Side-chain recognition between a nanobody and a UPF0033 domain-containing protein

The target is a UPF0033 domain-containing protein.

Target sequence: MVDSSSPLNGVRGKAEQAHRIVDCIGLYCPVPVLNTRQEMDKLAVGEILEVLADDPAAEEDLKAWAKRSGQRILETETTGEGMRFLIKKQK

Starting nanobody, numbered sequentially along the chain: EVQLVESGGRLVRTGGSLRLSCAASGRSISGFIAGWFRQAPGKEREVVAAIDGDGGETWHADFVKGRFTISRDNAKNTVYLQMNSLKPEDTAVYYCAAFLTTSTGKVKHYWGQGTQVTVSS

Here is the predicted structure of the unmutated complex.
């Protein structure tokens, strides 16, 4: 089985490694942001959540959520499966 | 396996109130994100409200804020939507959904069949 939860190619440096992943491929907004919030709550400040999504609206929703919640999007990357986001827990 | 069954949808007058229930069976959905979604004819399905797995945090769409309240009773394996101050534009089929992020990060999702809410002028 290919582990799509480990798309660490393109992640550079120790600070950009994901500590948790949520794979929202095939899910429509706002579901990716809902799951992102719940999984982010399980992280400590400074830890990084990787989010995978293929709904084009997910990027806008995640950016808005990150701004409102004070979290920082470190990377946004197009992948073979859709989009990949690295989001650092700031608070 | 999780099965979700919505109930409580009916015809109600503008300004009225209604409570929808979503009974889960097969396994407990404690810890699942749960939500209510709606779809009117000719429109895309939209989220109405969502609640985290332990019920501590909720989210409500702006178009229902102050009027609808999502809640859950994990002991009864049930999710609710209290709908107050109903308007004709709230007419839709309402769906319950539940979402579980697994240890590998995959999100499993489950949907009910829907319950019709009709709000008359």

All structures and binding outcomes here are computational estimates, and none has been measured.

The first mutant, Gly53→Ile in the binder's CDR2, leaves predicted affinity about the same. Glycine hydrogen-bonds through its backbone to Gln38 on a target helix, whereas isoleucine rests against that residue. Binder Asp52 gains a salt bridge to target Arg37 and binder Trp59 meets target Pro30, but the binder's Gly31 and Ala50 lose their contacts with the target's Gln38 and Leu34, respectively. These changes may offset one another, and the starting design remains the reference.

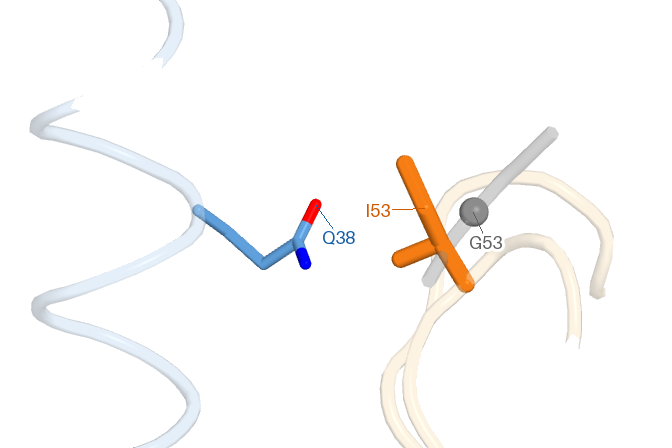
Gly53→Ile beside target Gln38, with the old side chain in gray, the new one in orange and the target residue in blue. Only one of the repeated predictions is pictured each time, with dashes for its possible hydrogen bonds; the discussion ignores those that don't recur across predictions.

With Phe99→Pro in CDR3, predicted binding is far weaker. The phenylalanine ring lies against Val31 on a target helix, while the proline mutant cannot be placed reliably on the target. Proline removes the broad hydrophobic ring and restricts the backbone, and either effect could be responsible.

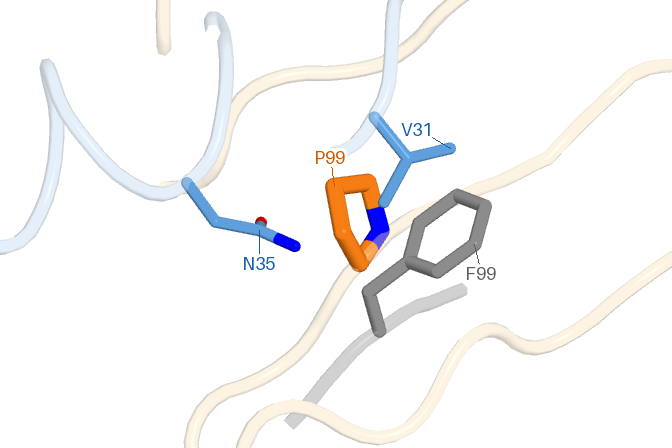
The binder's Phe99→Pro edit with target Val31 and Asn35.

Gly53→Thr leaves the modelled interaction essentially unchanged, and the reference keeps glycine. As with isoleucine, packing against target Gln38 replaces the backbone hydrogen bond. Binder Asp52 again pairs with target Arg37 and binder Phe99 reaches target Leu27, while binder Ala50 leaves target Leu34. Position 53 seems to have room for a branched side chain without profiting from one.

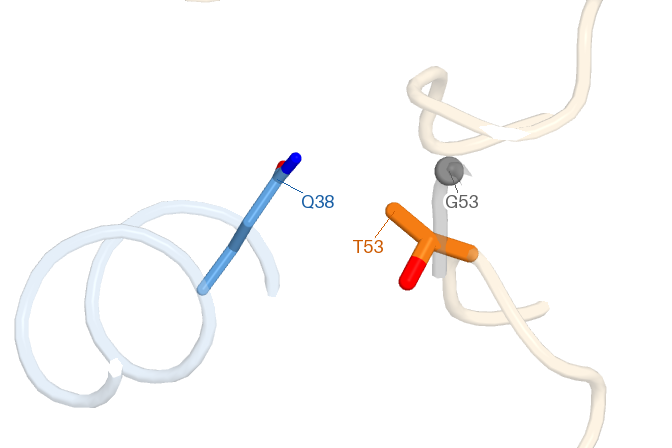
The binder's Gly53→Thr edit next to target Gln38.

Ile33→Tyr, in CDR1, makes predicted affinity fall sharply. Isoleucine sits against the helical surface formed by the target's Leu34, Asn35 and Gln38. With tyrosine, no dependable bound arrangement emerges, which suggests that a long, rigid aromatic side chain is too large for this space.

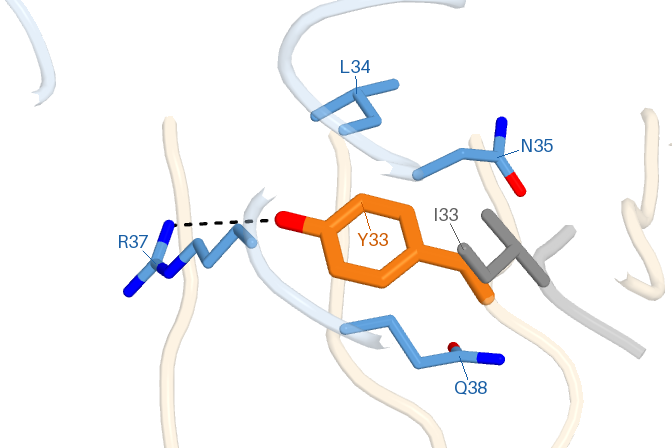
The binder's Ile33→Tyr edit with target Leu34, Asn35, Arg37 and Gln38.

The CDR3 mutant Thr101→Glu has much weaker predicted binding. Threonine fits against target Val22 and Glu39 and hydrogen-bonds to target Asn35, a mixed setting that suits a residue with both a methyl and a hydroxyl group. The mutant's position on the target is uncertain, but glutamate is longer and would probably bring its negative charge close to that of Glu39.

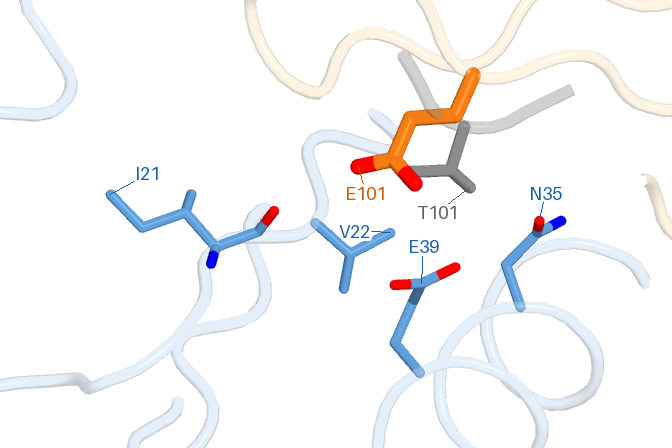
The binder's Thr101→Glu edit among target Ile21, Val22, Asn35 and Glu39.

With Asp52→Thr in CDR2, predicted affinity rises. Aspartate only grazes target Gln38, and threonine makes similarly light contact with target Leu34, Arg37 and Gln38. The clearer changes lie elsewhere: binder Glu57 settles against target Leu34, and binder Trp59 against the target's loop residues Cys29 and Pro30. Binder Ala50 and Val107 give up packing with target Leu34 and Asn35, respectively. The benefit may be indirect, with a neutral, branched residue helping CDR2 to seat. This mutant becomes the reference.

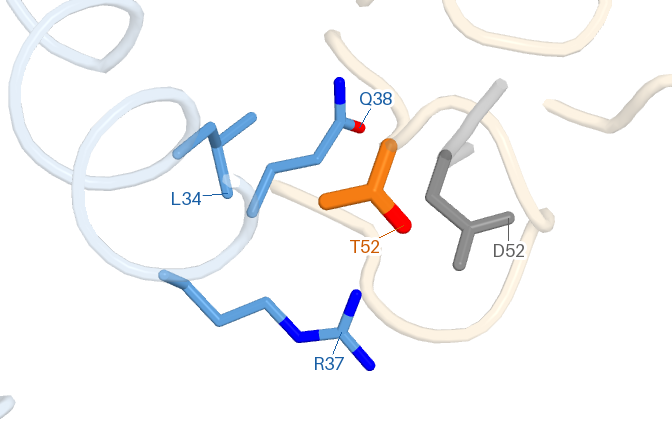
The binder's Asp52→Thr edit facing target Leu34, Arg37 and Gln38.

Ile33→Val makes the modelled interaction stronger, and the edit joins Thr52 in the reference. Valine touches the same target residues as isoleucine, namely Leu34, Asn35 and Gln38, so the contacts alone do not explain the gain. It keeps the branch at the β-carbon but is one carbon smaller, which may allow an easier fit against the helix.

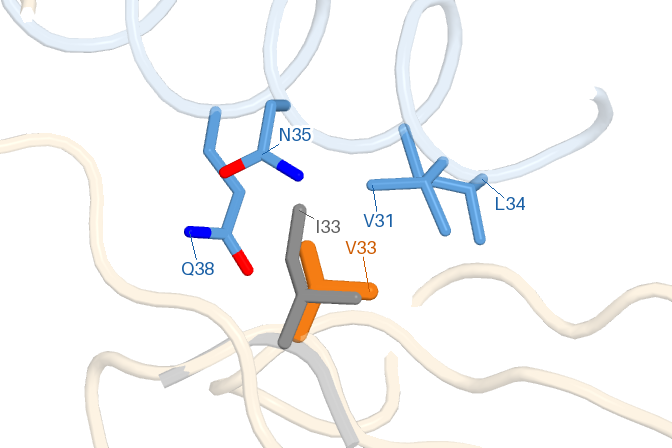
The binder's Ile33→Val edit with target Val31, Leu34, Asn35 and Gln38.

After Val33→Asn, predicted affinity falls steeply. Valine's packing against target Leu34, Asn35 and Gln38 gives way to a complex with no well-defined geometry. Asparagine is not much different in size, so the likelier problem is a polar amide taking the place of a branched hydrocarbon.

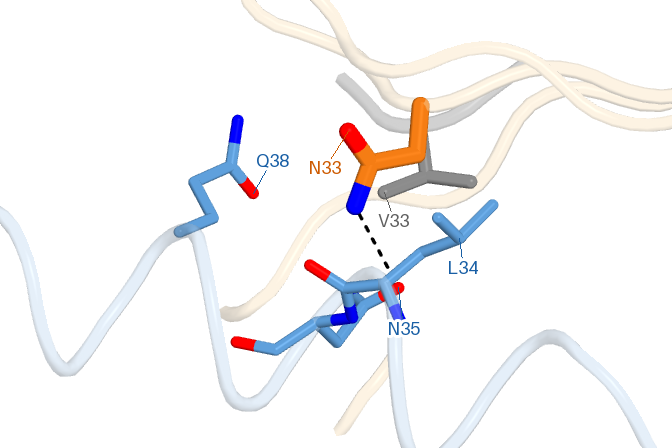
The binder's Val33→Asn edit beside target Leu34, Asn35 and Gln38.

Val33→Tyr gives far weaker predicted binding. Where valine nestles against the target helix, tyrosine again leaves the binding mode unresolved. Because the result is the same with either aspartate or threonine at binder position 52, a local lack of room is a reasonable inference.

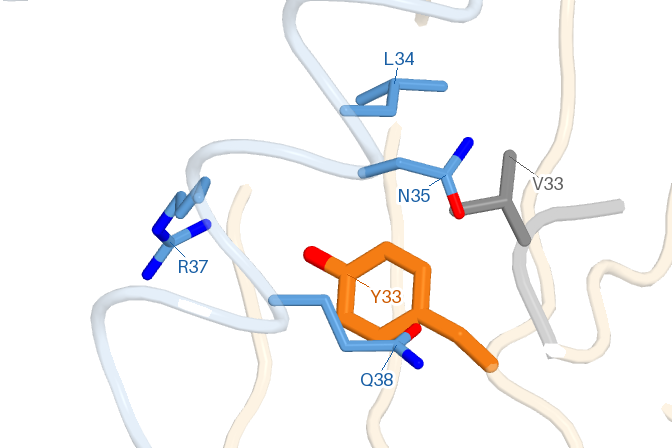
The binder's Val33→Tyr edit with target Leu34, Asn35, Arg37 and Gln38.

In the Val33→Ser mutant, the modelled interaction gets much weaker. Serine hydrogen-bonds to target Asn35 but loses valine's packing against Leu34, Asn35 and Gln38 of the target. New contacts from binder Ala50 to target Pro30 and from binder Lys106 to target Asp23 do not make up the difference. Covering this patch with nonpolar surface appears to be worth more than a hydrogen bond, whose partners must first give up their bonds to water.

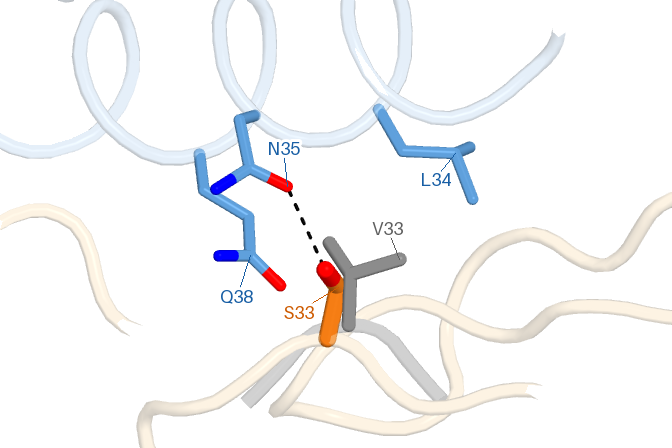
The binder's Val33→Ser edit near target Leu34, Asn35 and Gln38.

Val33→Leu lowers predicted affinity, so valine stays. Leucine keeps contact with target Leu34 and reaches target Val31, but leaves Asn35 and Gln38. The binder also loses the packing of Thr52 against target Leu34, the salt bridge from Glu57 to target Arg68 and the hydrogen bond from Thr101 to target Asn35. Hydrophobicity alone seems insufficient: leucine branches farther from the backbone than valine or isoleucine and may shift the neighbouring loops.

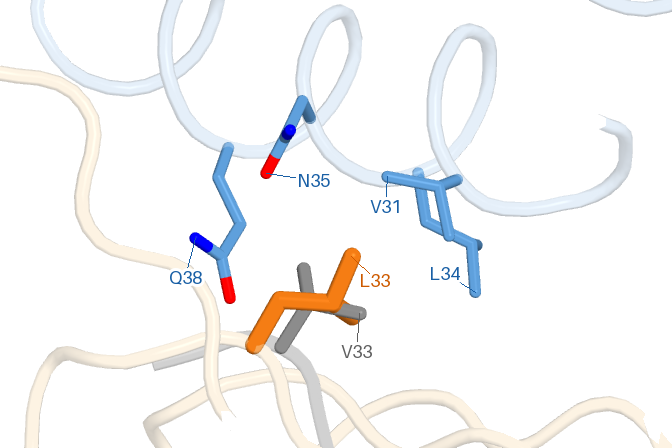
The binder's Val33→Leu edit with target Val31, Leu34, Asn35 and Gln38.

With Gly105→Trp in CDR3, predicted binding is weaker. Glycine forms a backbone-to-backbone hydrogen bond with Asp23 on a target strand, and tryptophan retains it while adding contact with target Ile21. Binder Val107 also gains a backbone bond to Asp23 and packing against target Asn35. Binder Thr101, however, loses its contact with target Val22 and exchanges its hydrogen bond to Asn35 for one to target Glu39. That disturbance may cost more than the added contacts provide.

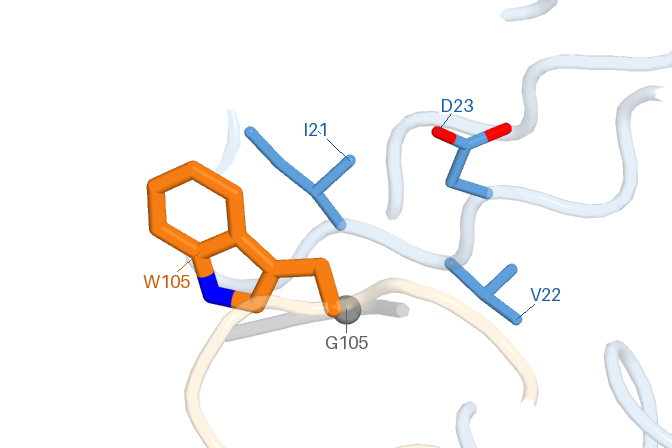
The binder's Gly105→Trp edit alongside target Ile21, Val22 and Asp23.

Phe99→Arg brings a large fall in predicted affinity. In the current reference, the ring covers target Leu27 and Val31, whereas the arginine mutant has no convincing placement. Arginine offers bulk, but its charged end is probably a poor match for these aliphatic side chains.

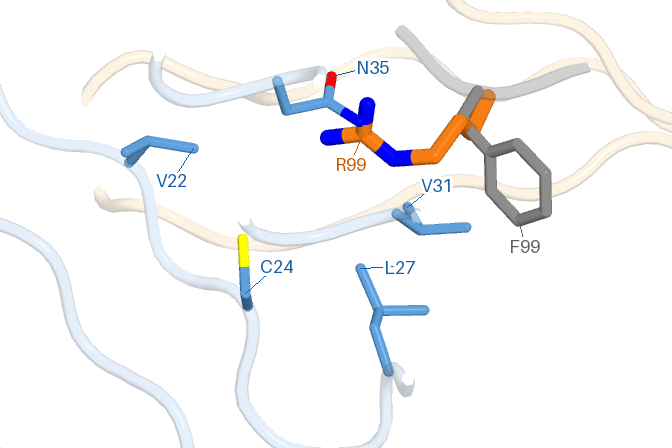
The binder's Phe99→Arg edit, superimposed on the reference pose, with target Val22, Cys24, Leu27, Val31 and Asn35.

For Gly105→Val, the modelled interaction gets weaker. The backbone bond to target Asp23 survives, and valine adds packing against target Ile21 and Asp23. Binder Lys106 and Val107 gain hydrogen bonds to the target backbone, and binder Asp54 moves away from the like charge of target Asp41. Yet binder Thr101 again loses target Val22 and switches its hydrogen bond from target Asn35 to Glu39. Since tryptophan does the same, glycine may be what lets this loop hold Thr101 in place.

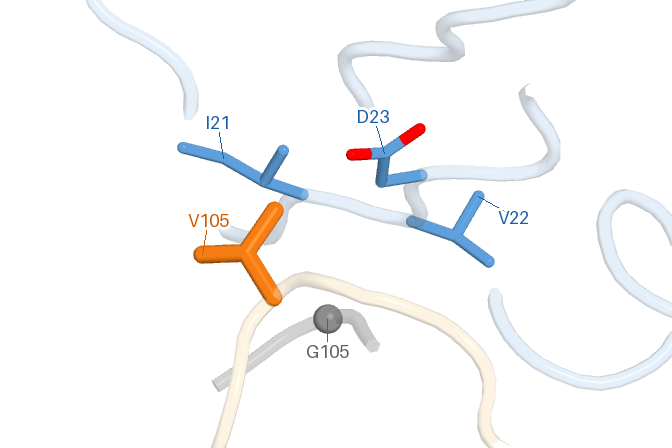
The binder's Gly105→Val edit with target Ile21, Val22 and Asp23.

The Phe99→Val mutant is predicted to bind far more weakly. Phenylalanine spans target Leu27 and Val31, and with valine the complex can no longer be modelled with confidence. Valine is nonpolar but presumably too short. Taken with proline and arginine, it suggests that this site needs both reach and a broad hydrophobic face.

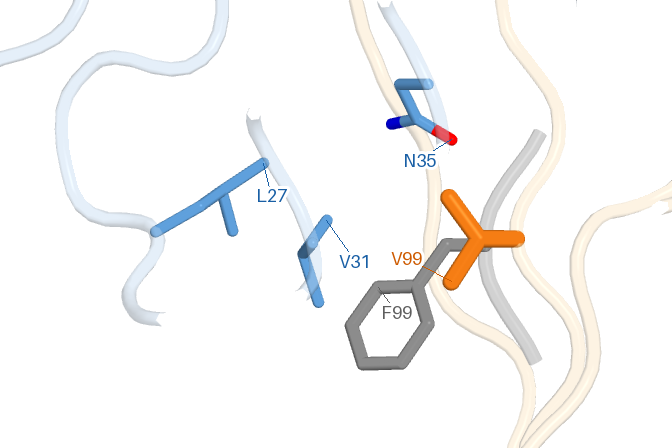
The binder's Phe99→Val edit near target Leu27, Val31 and Asn35.

With Thr52→Gln, predicted affinity falls. Threonine in the current reference lies against target Leu34 and Gln38. Glutamine instead packs against target Leu34 and Arg37, hydrogen-bonding to the backbone of the first and also to the second, and binder Val107 gains a backbone bond to target Asp23. Binder Asp54 is no longer close to target Asp41, but the salt bridge from binder Glu57 to target Arg68 is lost. The longer, more flexible side chain may make its own bonds at the expense of the wider CDR2 fit, and the reference keeps threonine.

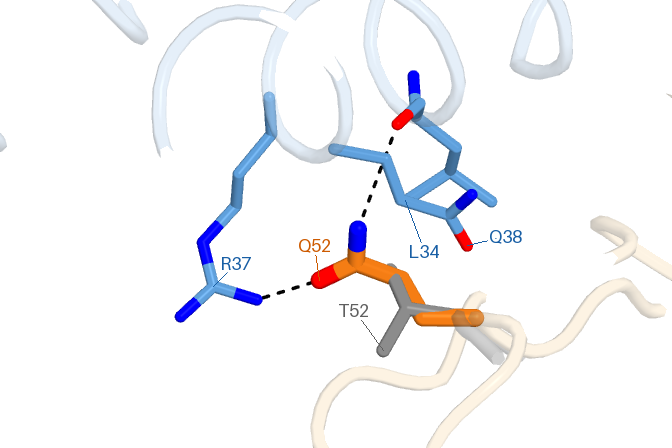
The binder's Thr52→Gln edit facing target Leu34, Arg37 and Gln38.

Gly31→Asp, in CDR1, gives stronger predicted binding and is carried into the reference. Both residues hydrogen-bond through the backbone to target Gln38, so the local contact does not account for the result. The gains appear in CDR3, where the backbone of binder Phe99 bonds to target Asn35, and binder Val107 both packs against target Asp23 and pairs with its backbone. Aspartate is less flexible than glycine and might steady the loops, although this is conjecture.

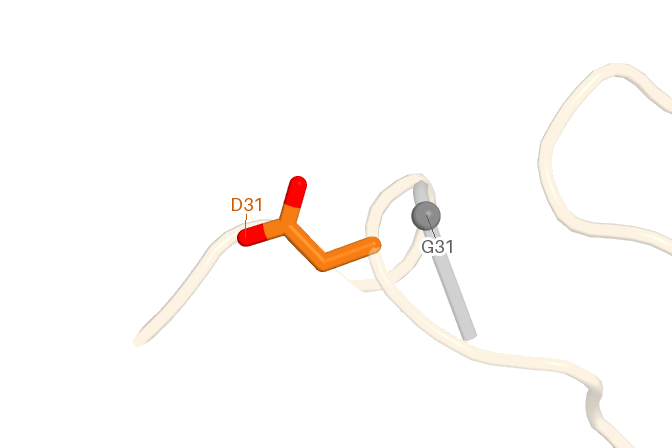
The binder's Gly31→Asp edit, with no target residue near enough to be drawn.

Lys106→Arg in CDR3 makes no appreciable difference to predicted affinity. Each side chain only brushes target Asp23, so exchanging one positive group for another has little to act on. The reference retains lysine.

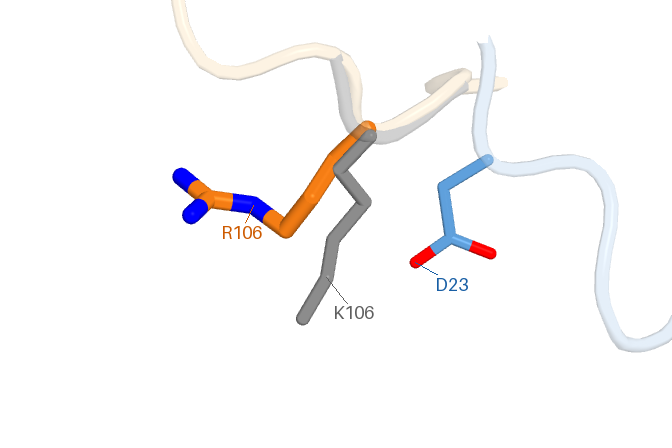
The binder's Lys106→Arg edit next to target Asp23.

The best design of the series is Gly31→Asp/Ile33→Val/Asp52→Thr, whose predicted binding is far stronger than that of the starting nanobody and whose interface is modelled with confidence.

Final sequence: EVQLVESGGRLVRTGGSLRLSCAASGRSISDFVAGWFRQAPGKEREVVAAITGDGGETWHADFVKGRFTISRDNAKNTVYLQMNSLKPEDTAVYYCAAFLTTSTGKVKHYWGQGTQVTVSS

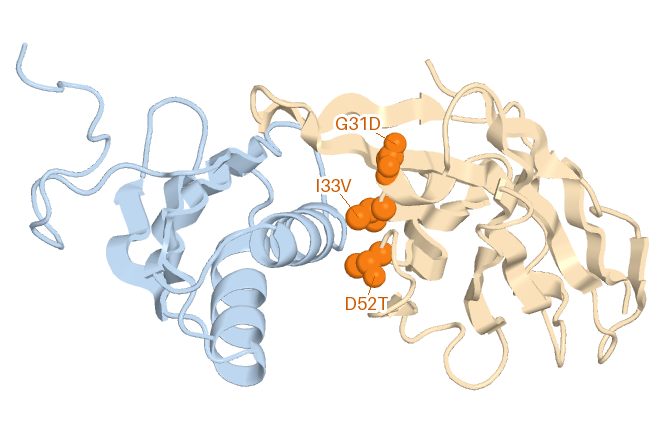
The whole final complex, with the target in pale blue, the binder in pale orange and the side chains that differ from the start as orange spheres.

Against this target, the predictions favor closely fitted nonpolar residues supported by well-placed hydrogen bonds. Binder positions 33, 99 and 101 appear to carry the interface. Position 33 prefers a compact, β-branched hydrophobic residue against target Leu34 and Asn35, with valine ahead of isoleucine. Position 99 calls for phenylalanine's broad ring over target Leu27 and Val31, and position 101 suits a small, neutral threonine that touches target Val22 and bonds to Asn35.

Around this core, the models favor threonine at binder position 52, aspartate at 31 and glycine at 105, where CDR3 pairs with the backbone of target Asp23. The best design also rests binder Trp59 on target Cys29 and Pro30, and forms salt bridges from binder Asp54 and Glu57 to target Arg37 and Arg68, though no edit tests those binder residues directly. Binder positions 53 and 106 tolerate the substitutions tried. The predictions argue against polar, aromatic or γ-branched residues at 33, short or charged ones at 99, glutamate at 101, glutamine at 52 and added bulk at 105, even when the new side chain makes contacts of its own.